The site on SepF poses a problem of mixed chemistry. Its helices and strands set hydrophobic side chains and tyrosines among lysines, an arginine and an aspartate, so a binder has to cover nonpolar surface while accommodating charges of both signs. The target is this cell division protein from an unclassified Spiroplasma, possibly a single domain of it, and the binder is an antibody Fv.

Target sequence: MENLETFDIDRINHFIPKEYNDVKNMAVTLKKFKTISINFSDLSSKDKIRVLDFMMGVMYALNGTYNKITKNIYVIEL

Starting design: VH: QVQLQQSGTELMRPGASVKISCKAFGYTFTDHLMNWMKQRPGQGLDWIGYINPDDGETTNNRKFKGKATLTVDRSSSTAYMELSSLTSEDSAVYYCARTMPFTLIPEYWGQGTLVTVSA VL: DIVLTQSPTYLAVSLGQRATISCRASESVTLLGVIFLHWYQQKPGQPPKLLIYRGSILQSGIPARFSGSGSRTDFTLTINPVETDDVATYYCQQSFTGLFTFGSGTKLEIK

Predicted starting complex, target first:
């Protein structure tokens, strides 16, 4: 049937990190699946900046790109 | 073209306060943190803190808590640092520096503002 | 606070030779392979200029004779070959926790 429709936004690994330590699973998932969606709304401003900085480091090392969807939602693709 | 333009030299007396500015040009002001650094003559660099222009939140070196207050005016794309209760130890060049986008990496620095506190 | 210890404080190198500047952190500034150690050049009367970020990535517009290496606590800035334009003070800086510190600096001169 429509396999392409099962590849929509609902199939992107989406994270809502609660603390900085959540970056470990996010990095592993990004490296494995090549795409991650991150919602920063549950982090303090300080922790949002630290998580974002780390994930940009992973992205740049692996020649990825990012797209800021909203203030708190970013998609990173490798 | 990215540019950070800092306010001019300040000649101050002990006990006074001074507010110096850093006006940003050529980029989306709210996508980058704004840092402030201190450098005394012939010495190294001290990080004072940074401010996120998007929400006004600051992260400060505890060494400068009560000494330095960081603010932004988003409408004019300008960051400010106010130094209070000035002493001769505050005589230095002060730099603003914006980060690379969405990172904690200071990338582009202003020209510096000299503050001199004389007895 | 993460203390960054630079060595040497002063370095004199013959033109065309290799300069090596060390920065040692009091605790690791690397997490899961991501490095939070950066290098700056400062000439008298000028603001610092970013040379190397995340340990080894060359900033746009910086000559390839600058390179960075190391991880965790031990980092090296290498200038090879040294040219007259490289006379400056060099600083390492860490951003690991969002609480930044700078090394004390290394002044490079030409012999």
């Amino acid at each position: 049937m429509e396999n392409l429709e099962t590849f929509d936004i609902d199939r992107i690994n989406h994270f809502i990190p609660k603390e900085y330590n959540d970056v470990k699973n996010m990095a592993v998932t990004l490296k494995k699946f090549k795409t991650i969606s991150i919602n920063f709304s549950d982090l303090s401003s300080k922790d949002k900046i630290r998580v974002l900085d780390f994930m940009m480091g992973v992205m740049y090392a692996l020649n990825g790109t990012y797209n800021k969807i909203t203030k708190n939602i970013y998609v990173i693709e490798l | 073209q990215v540019q950070l333009q800092q306010s001019g030299t300040e000649l101050m007396r002990p006990g006074a306060s001074v507010k110096i500015s850093c006006k940003a040009f050529g980029y989306t002001f709210t996508d980058h943190l704004m840092n402030w650094m201190k450098q005394r003559p012939g010495q190294g660099l001290d990080w004072i803190g940074y401010i996120n222009p998007d929400d006004g939140e600051t992260t400060n070196n505890r060494k400068f808590k009560g000494k330095a207050t960081l603010t932004v005016d988003r409408s004019s794309s300008t960051a400010y640092m106010e130094l209070s209760s000035l002493t001769s130890e505050d005589s230095a060049v002060y730099y603003c520096a914006r980060t690379m986008p969405f990172t904690l990496i200071p990338e582009y620095w202003g020209q510096g503002t000299l503050v001199t506190v004389s007895a | 606070d993460i203390v960054l210890t630079q060595s040497p404080t002063y370095l004199a190198v013959s033109l065309g030779q290799r300069a090596t500047i060390s920065c040692r952190a009091s605790e690791s500034v690397t997490l899961l392979g991501v490095i939070f150690l950066h290098w700056y050049q400062q000439k008298p009367g000028q603001p610092p200029k970013l040379l190397i970020y995340r340990g080894s990535i060359l900033q746009s517009g910086i000559p390839a004779r600058f390179s960075g290496s190391g991880s965790r606590t031990d980092f090296t800035l290498t200038i090879n070959p040294v040219e007259t334009d490289d006379v400056a003070t060099y600083y390492c800086q860490q951003s690991f926790t969002g609480l930044f510190t700078f090394g004390s600096g290394t002044k490079l001169e030409i012999k």

All structures and outcomes here are computed, and none has been measured. Binder residues carry H: for the heavy chain or L: for the light chain, and residues without a prefix belong to the target. Numbering runs sequentially along each chain and follows no antibody scheme. Each mutant is made from the working design, the best so far, and is compared with it.

H:F102D replaces a CDR-H3 phenylalanine that rests against Leu52, Tyr66, Lys68 and Tyr74. The change is predicted to boost binding and enters the working design. The aspartate hydrogen-bonds to Tyr66 and Tyr74 while contacting Leu52, Met56 and Tyr74. Elsewhere, the backbone of L:Thr97 gains a hydrogen bond to Arg50, and H:Asp31 loses its salt bridge to Lys68. Tyrosine hydroxyls are good donors to a carboxylate, which probably explains why an acid suits this partly aromatic patch.

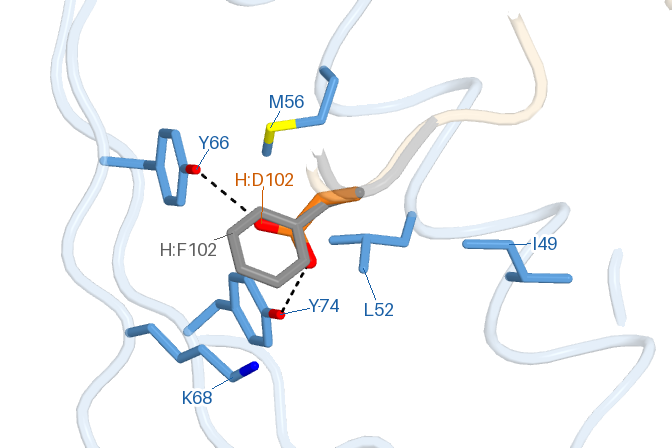
H:F102D near Leu52, Met56, Tyr66, Lys68 and Tyr74, with the old side chain gray, the new one orange and target residues blue. Each close-up shows one of several predicted models, with close polar atoms joined by dashes; the text goes by what most predictions agree on, which may be fewer bonds.

H:I105D puts an acid in place of a CDR-H3 isoleucine that only grazes Asp53. It is expected to hurt badly and is dropped. No reliable pose emerges, so its contacts are unknown. Repulsion from Asp53 is one possible cause, and loss of hydrophobic support for the loop is another.

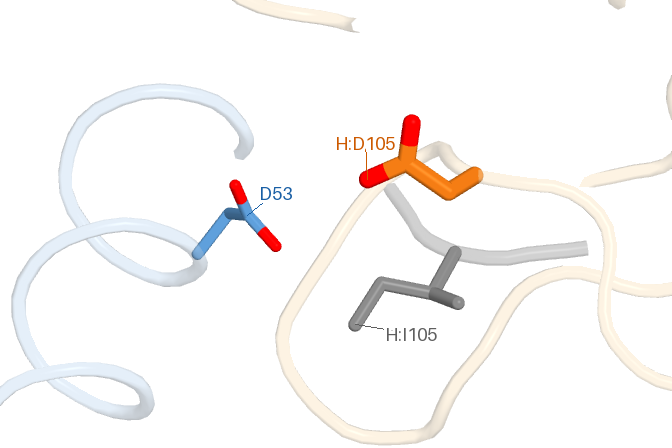
H:I105D near Asp53, with the mutant superimposed on the earlier design's pose.

H:T103S removes a methyl group from the CDR-H3 threonine lying against Met56. Predicted binding stays about level, and threonine is retained. The serine merely brushes Ile49 and Asp53, and H:Asp102 also lets go of Met56, while L:Ile57 picks up Tyr60. Contact with Met56 appears to be dispensable or easily offset.

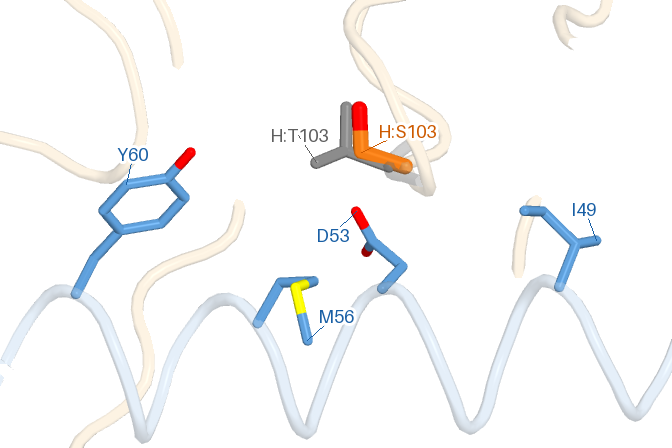
H:T103S with Ile49, Asp53, Met56 and Tyr60.

In CDR-H2, H:D54S alters an aspartate that forms a salt bridge with Lys71. The mutant performs much like the working design in silico and is not kept. Serine has no lasting partner, but H:Glu57 and the backbone of H:Thr58 now reach Lys46. These contacts may compensate, or the ion pair with a loop lysine may be worth little in competition with water.

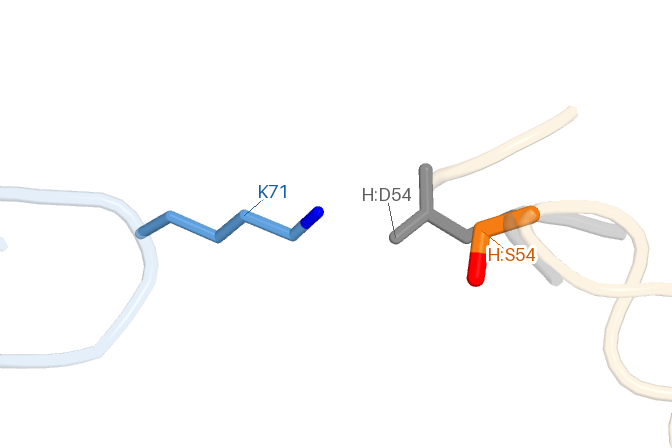
H:D54S beside Lys71.

H:P101Q replaces a CDR-H3 proline that makes only glancing contact with Tyr66. It is predicted to stabilize the complex and is carried forward. Glutamine touches Tyr66 just as lightly, so the contacts do not explain the gain. Removing proline's backbone constraint might let the loop settle more comfortably.

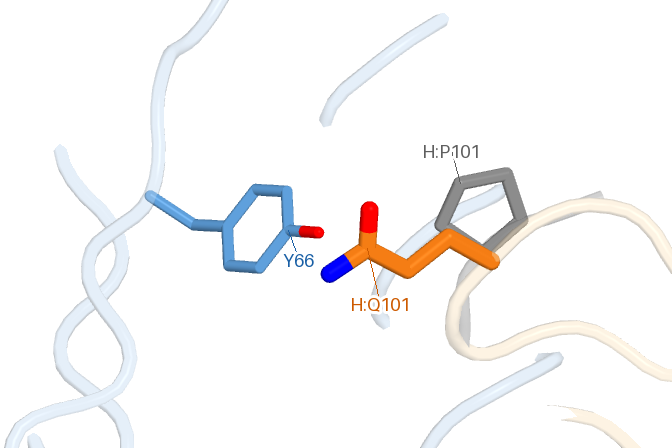
H:P101Q beside Tyr66.

H:Y50V shrinks a CDR-H2 tyrosine that just reaches Ile49. This mutant underperforms by a wide margin in silico, so tyrosine stays. Valine makes no persistent target contact, and the bond from L:Thr97 to Arg50 disappears. These losses look small for such an effect, which suggests that the ring supports the antibody's own binding surface.

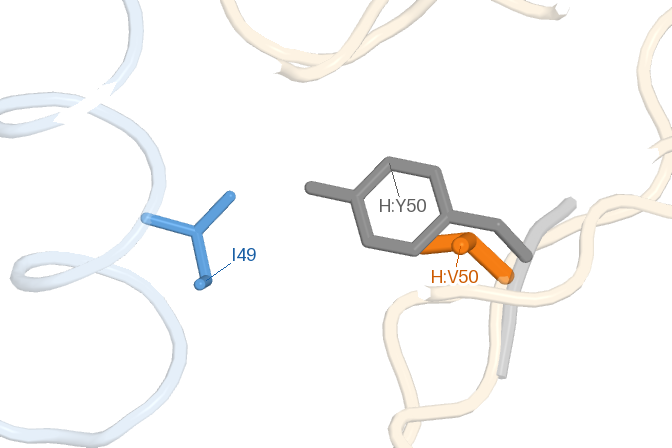
H:Y50V beside Ile49.

H:N52I/L:S95H changes both chains. In the working design, H:Asn52 of CDR-H2 hydrogen-bonds to Ser45, and L:Ser95 of CDR-L3 has no regular target partner. The pair outperforms that design in silico, and both changes are adopted. Isoleucine lies against Ser45 and Lys46, while histidine sits on Asp53 and hydrogen-bonds to it. H:Glu57 gains contact with Lys46, whereas H:Asp102 stops packing against Tyr66 and L:Leu31 leaves Tyr20. Covering the lysine's aliphatic stem and giving Asp53 another donor are both plausible benefits, but the credit cannot be divided.

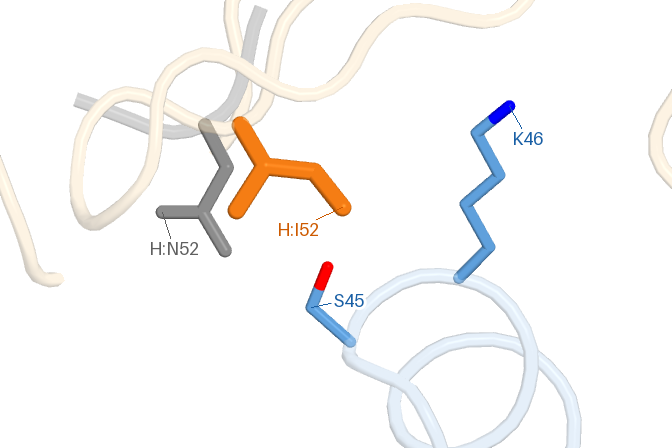
H:N52I against Ser45 and Lys46.

L:T97S trims the CDR-L3 threonine whose backbone bonds to Arg50. It is expected neither to help nor to hurt, and is set aside. Serine only skims Arg50, and H:Glu57 no longer packs against Lys46. Neither interaction seems essential.

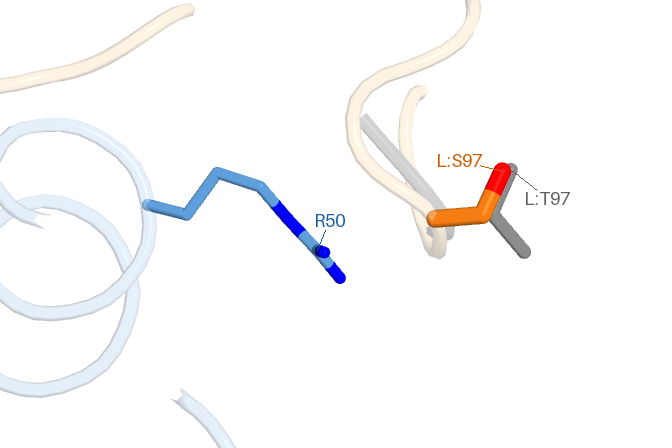
L:T97S beside Arg50.

L:T97D places a negative charge at the same position, where the threonine backbone holds Arg50. Predicted binding is again essentially unchanged, and threonine remains. The aspartate makes only faint contact with the arginine and forms no salt bridge. An opposite charge nearby evidently offers little without the geometry to pair up.

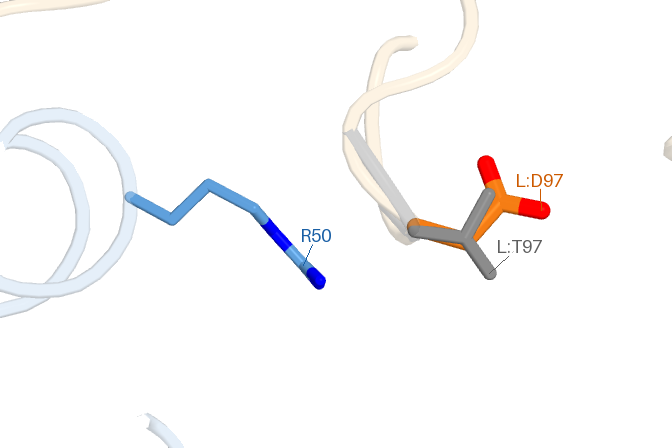
L:T97D beside Arg50.

H:I52G removes the side chain that covers Ser45 and Lys46. The change is predicted to diminish binding and is rejected. Glycine scarcely reaches Ser45. H:Leu33 and H:Tyr50 take up contact with Lys46 and H:Asp55 bonds to the Ser45 backbone, but H:Thr58 loses its bond to Lys46, and H:Asp102 loses both its Met56 contact and its bond to Tyr66. The isoleucine's bulk probably helps seat the heavy chain, although this comparison does not show that it beats the original asparagine.

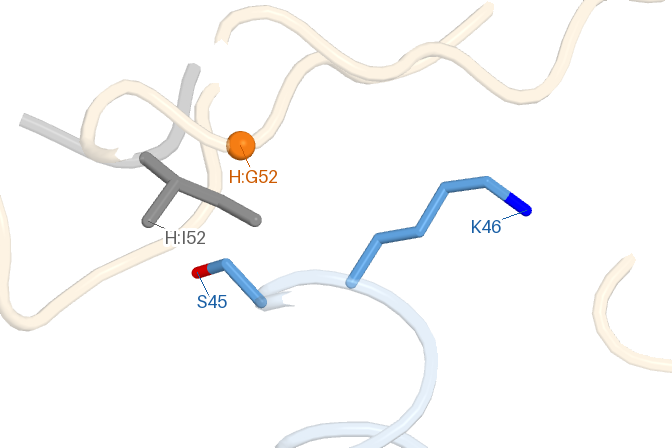
H:I52G near Ser45 and Lys46.

H:L104R/L:Y53H changes a CDR-H3 leucine and a framework tyrosine. The leucine nestles against Ile49, Arg50 and Asp53, with a backbone hydrogen bond to Asp53, while the tyrosine lightly touches Tyr60. The mutant is predicted to destabilize the complex severely and is discarded. Arginine keeps the leucine's contacts and adds a salt bridge to Asp53, but brings positive charge close to Arg50. The histidine settles against Tyr60, and H:Asp102 packs against Tyr66 again. Meanwhile L:Arg54 loses its salt bridge and hydrogen bond to Asp53, and L:Thr97 releases Arg50. Repulsion and competition for Asp53 are likely costs, though the histidine may share the blame.

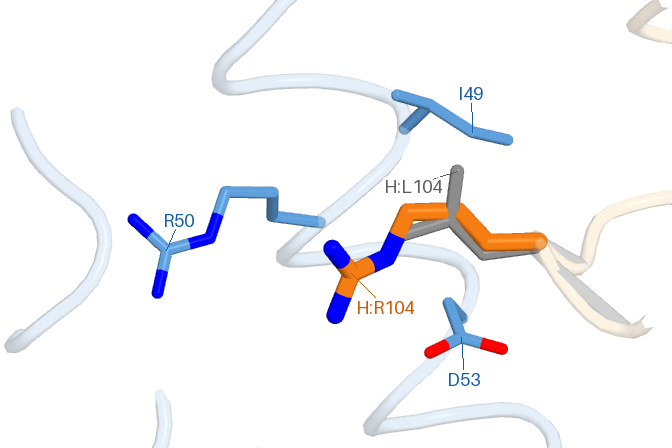
H:L104R among Ile49, Arg50 and Asp53.

H:E57Y/H:L104D replaces the CDR-H2 glutamate that lies along Lys46 and forms a salt bridge with it, together with the leucine on Ile49, Arg50 and Asp53. It is expected to hurt greatly, and neither change is kept. Tyrosine contacts Ser45 and Lys46 but cannot form the ion pair. Aspartate retains only the Ile49 contact and sits near the like charge of Asp53. L:His95 disengages from Asp53 and H:Thr58 from Lys46, although L:Arg54 now packs against Asp53. A position flanked by opposite charges may suit a neutral side chain best, but both substitutions at H:Leu104 come with a second change, so this remains an inference.

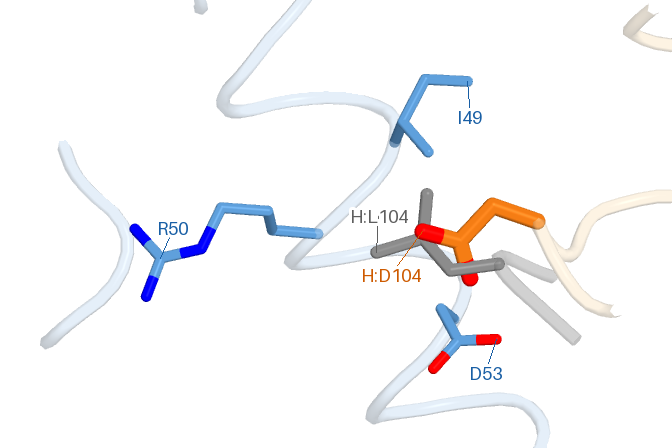
H:L104D among Ile49, Arg50 and Asp53.

L:F96N/L:T97A alters a CDR-L3 phenylalanine at the fringe of Arg50 and the threonine whose backbone bonds to that arginine. In silico the mutant roughly matches the working design, which stands. Asparagine finds no consistent partner, and alanine only brushes Arg50. This stretch of the loop seems to contribute little directly.

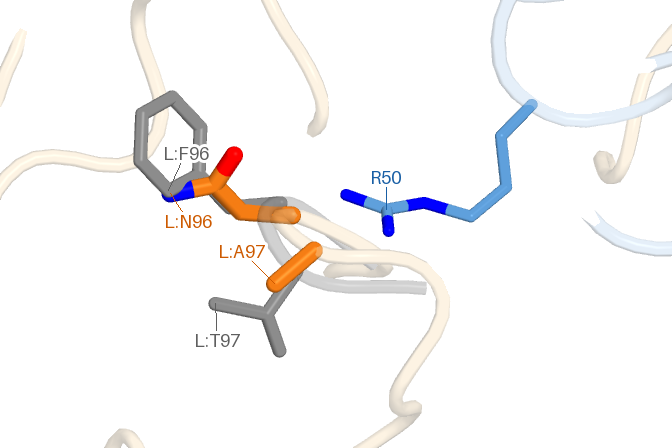
L:F96N/L:T97A near Arg50.

H:T103R/L:I57Y enlarges the threonine on Met56 and the CDR-L2 isoleucine on Tyr60. No appreciable shift in binding is predicted, and the pair is passed over. Each new residue keeps its predecessor's partner, and L:Tyr53 gains a hydrogen bond to Tyr60. However, H:Ile52 slips off Lys46 and H:Asp102 off Met56. There appears to be room for larger side chains here, with gains and losses perhaps cancelling.

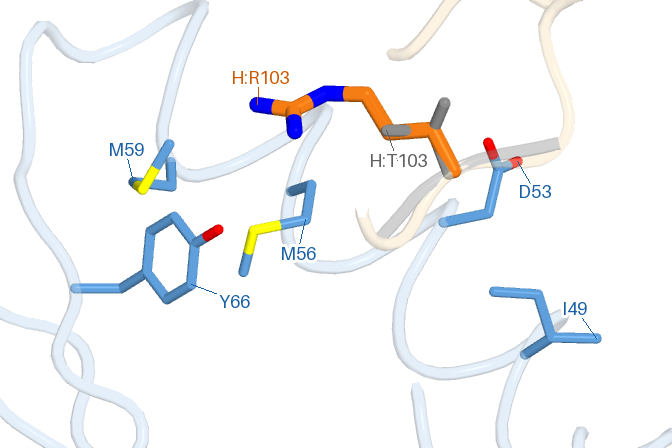
H:T103R with Ile49, Asp53, Met56, Met59 and Tyr66.

H:T58Q/L:L31K changes the CDR-H2 threonine whose backbone bonds to Lys46 and a CDR-L1 leucine resting on Phe54. The predicted stability of the complex hardly moves, so the working design is left as it is. Glutamine preserves the backbone bond, which needs no particular side chain. Lysine contacts Phe54 and Tyr20, presumably using its methylene groups much as leucine uses its branched chain. The bond from L:Thr97 to Arg50 is lost once more.

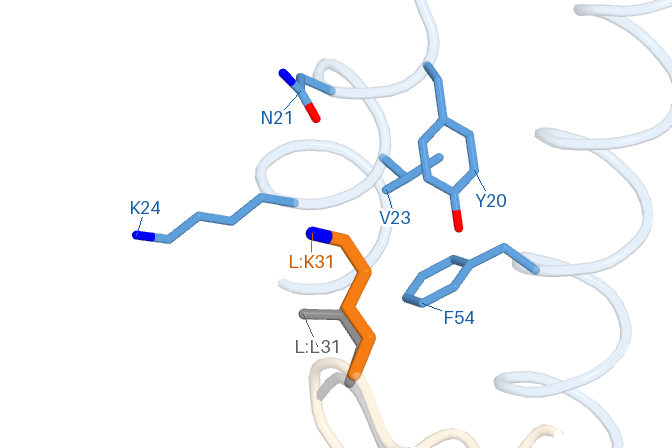
L:L31K with Tyr20, Asn21, Val23, Lys24 and Phe54.

The best design overall carries H:N52I/H:P101Q/H:F102D/L:S95H. It far outperforms the starting design in silico, and its interface is modelled with confidence.

Final design: VH: QVQLQQSGTELMRPGASVKISCKAFGYTFTDHLMNWMKQRPGQGLDWIGYIIPDDGETTNNRKFKGKATLTVDRSSSTAYMELSSLTSEDSAVYYCARTMQDTLIPEYWGQGTLVTVSA VL: DIVLTQSPTYLAVSLGQRATISCRASESVTLLGVIFLHWYQQKPGQPPKLLIYRGSILQSGIPARFSGSGSRTDFTLTINPVETDDVATYYCQQHFTGLFTFGSGTKLEIK

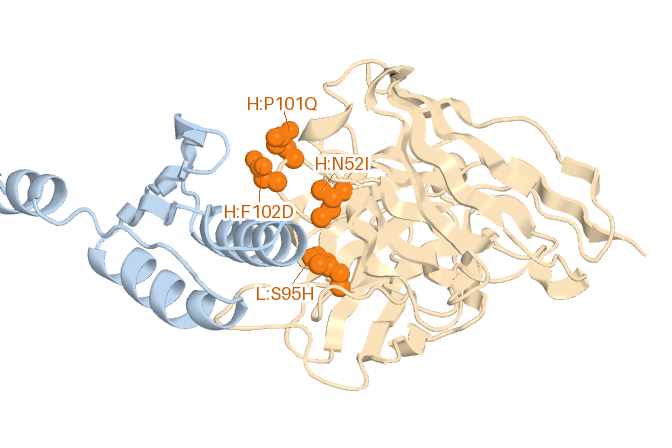
The whole final complex, with the target pale blue, the binder pale orange and the side chains that differ from the start shown as orange spheres.

The predictions favor a binder centered on the helical face from Ser45 to Tyr60. A neutral, hydrophobic H:Leu104 lies against Ile49, Arg50 and Asp53, while L:Arg54 and L:His95 supply positive charge and hydrogen-bond donors to Asp53. Toward the strands, the acid of H:Asp102 pairs with Tyr66 and Tyr74, and glutamine is preferred to proline just before it. H:Ile52 provides bulk over Ser45 and Lys46, with H:Glu57 as the lysine's counterion. Phe54 is covered by the nonpolar L:Leu31, L:Leu32, L:Val34 and L:Phe36, though only the first of these is varied.

The models tolerate the substitutions tried at H:Asp54, H:Thr58, H:Thr103, L:Leu31, L:Ile57, L:Phe96 and L:Thr97, without a clear gain. They disfavor glycine in place of H:Ile52 and, less certainly, either charge in place of H:Leu104. They also favor keeping the ring of H:Tyr50 and avoiding an acid at H:Ile105, even though both residues make only slight contact with the target.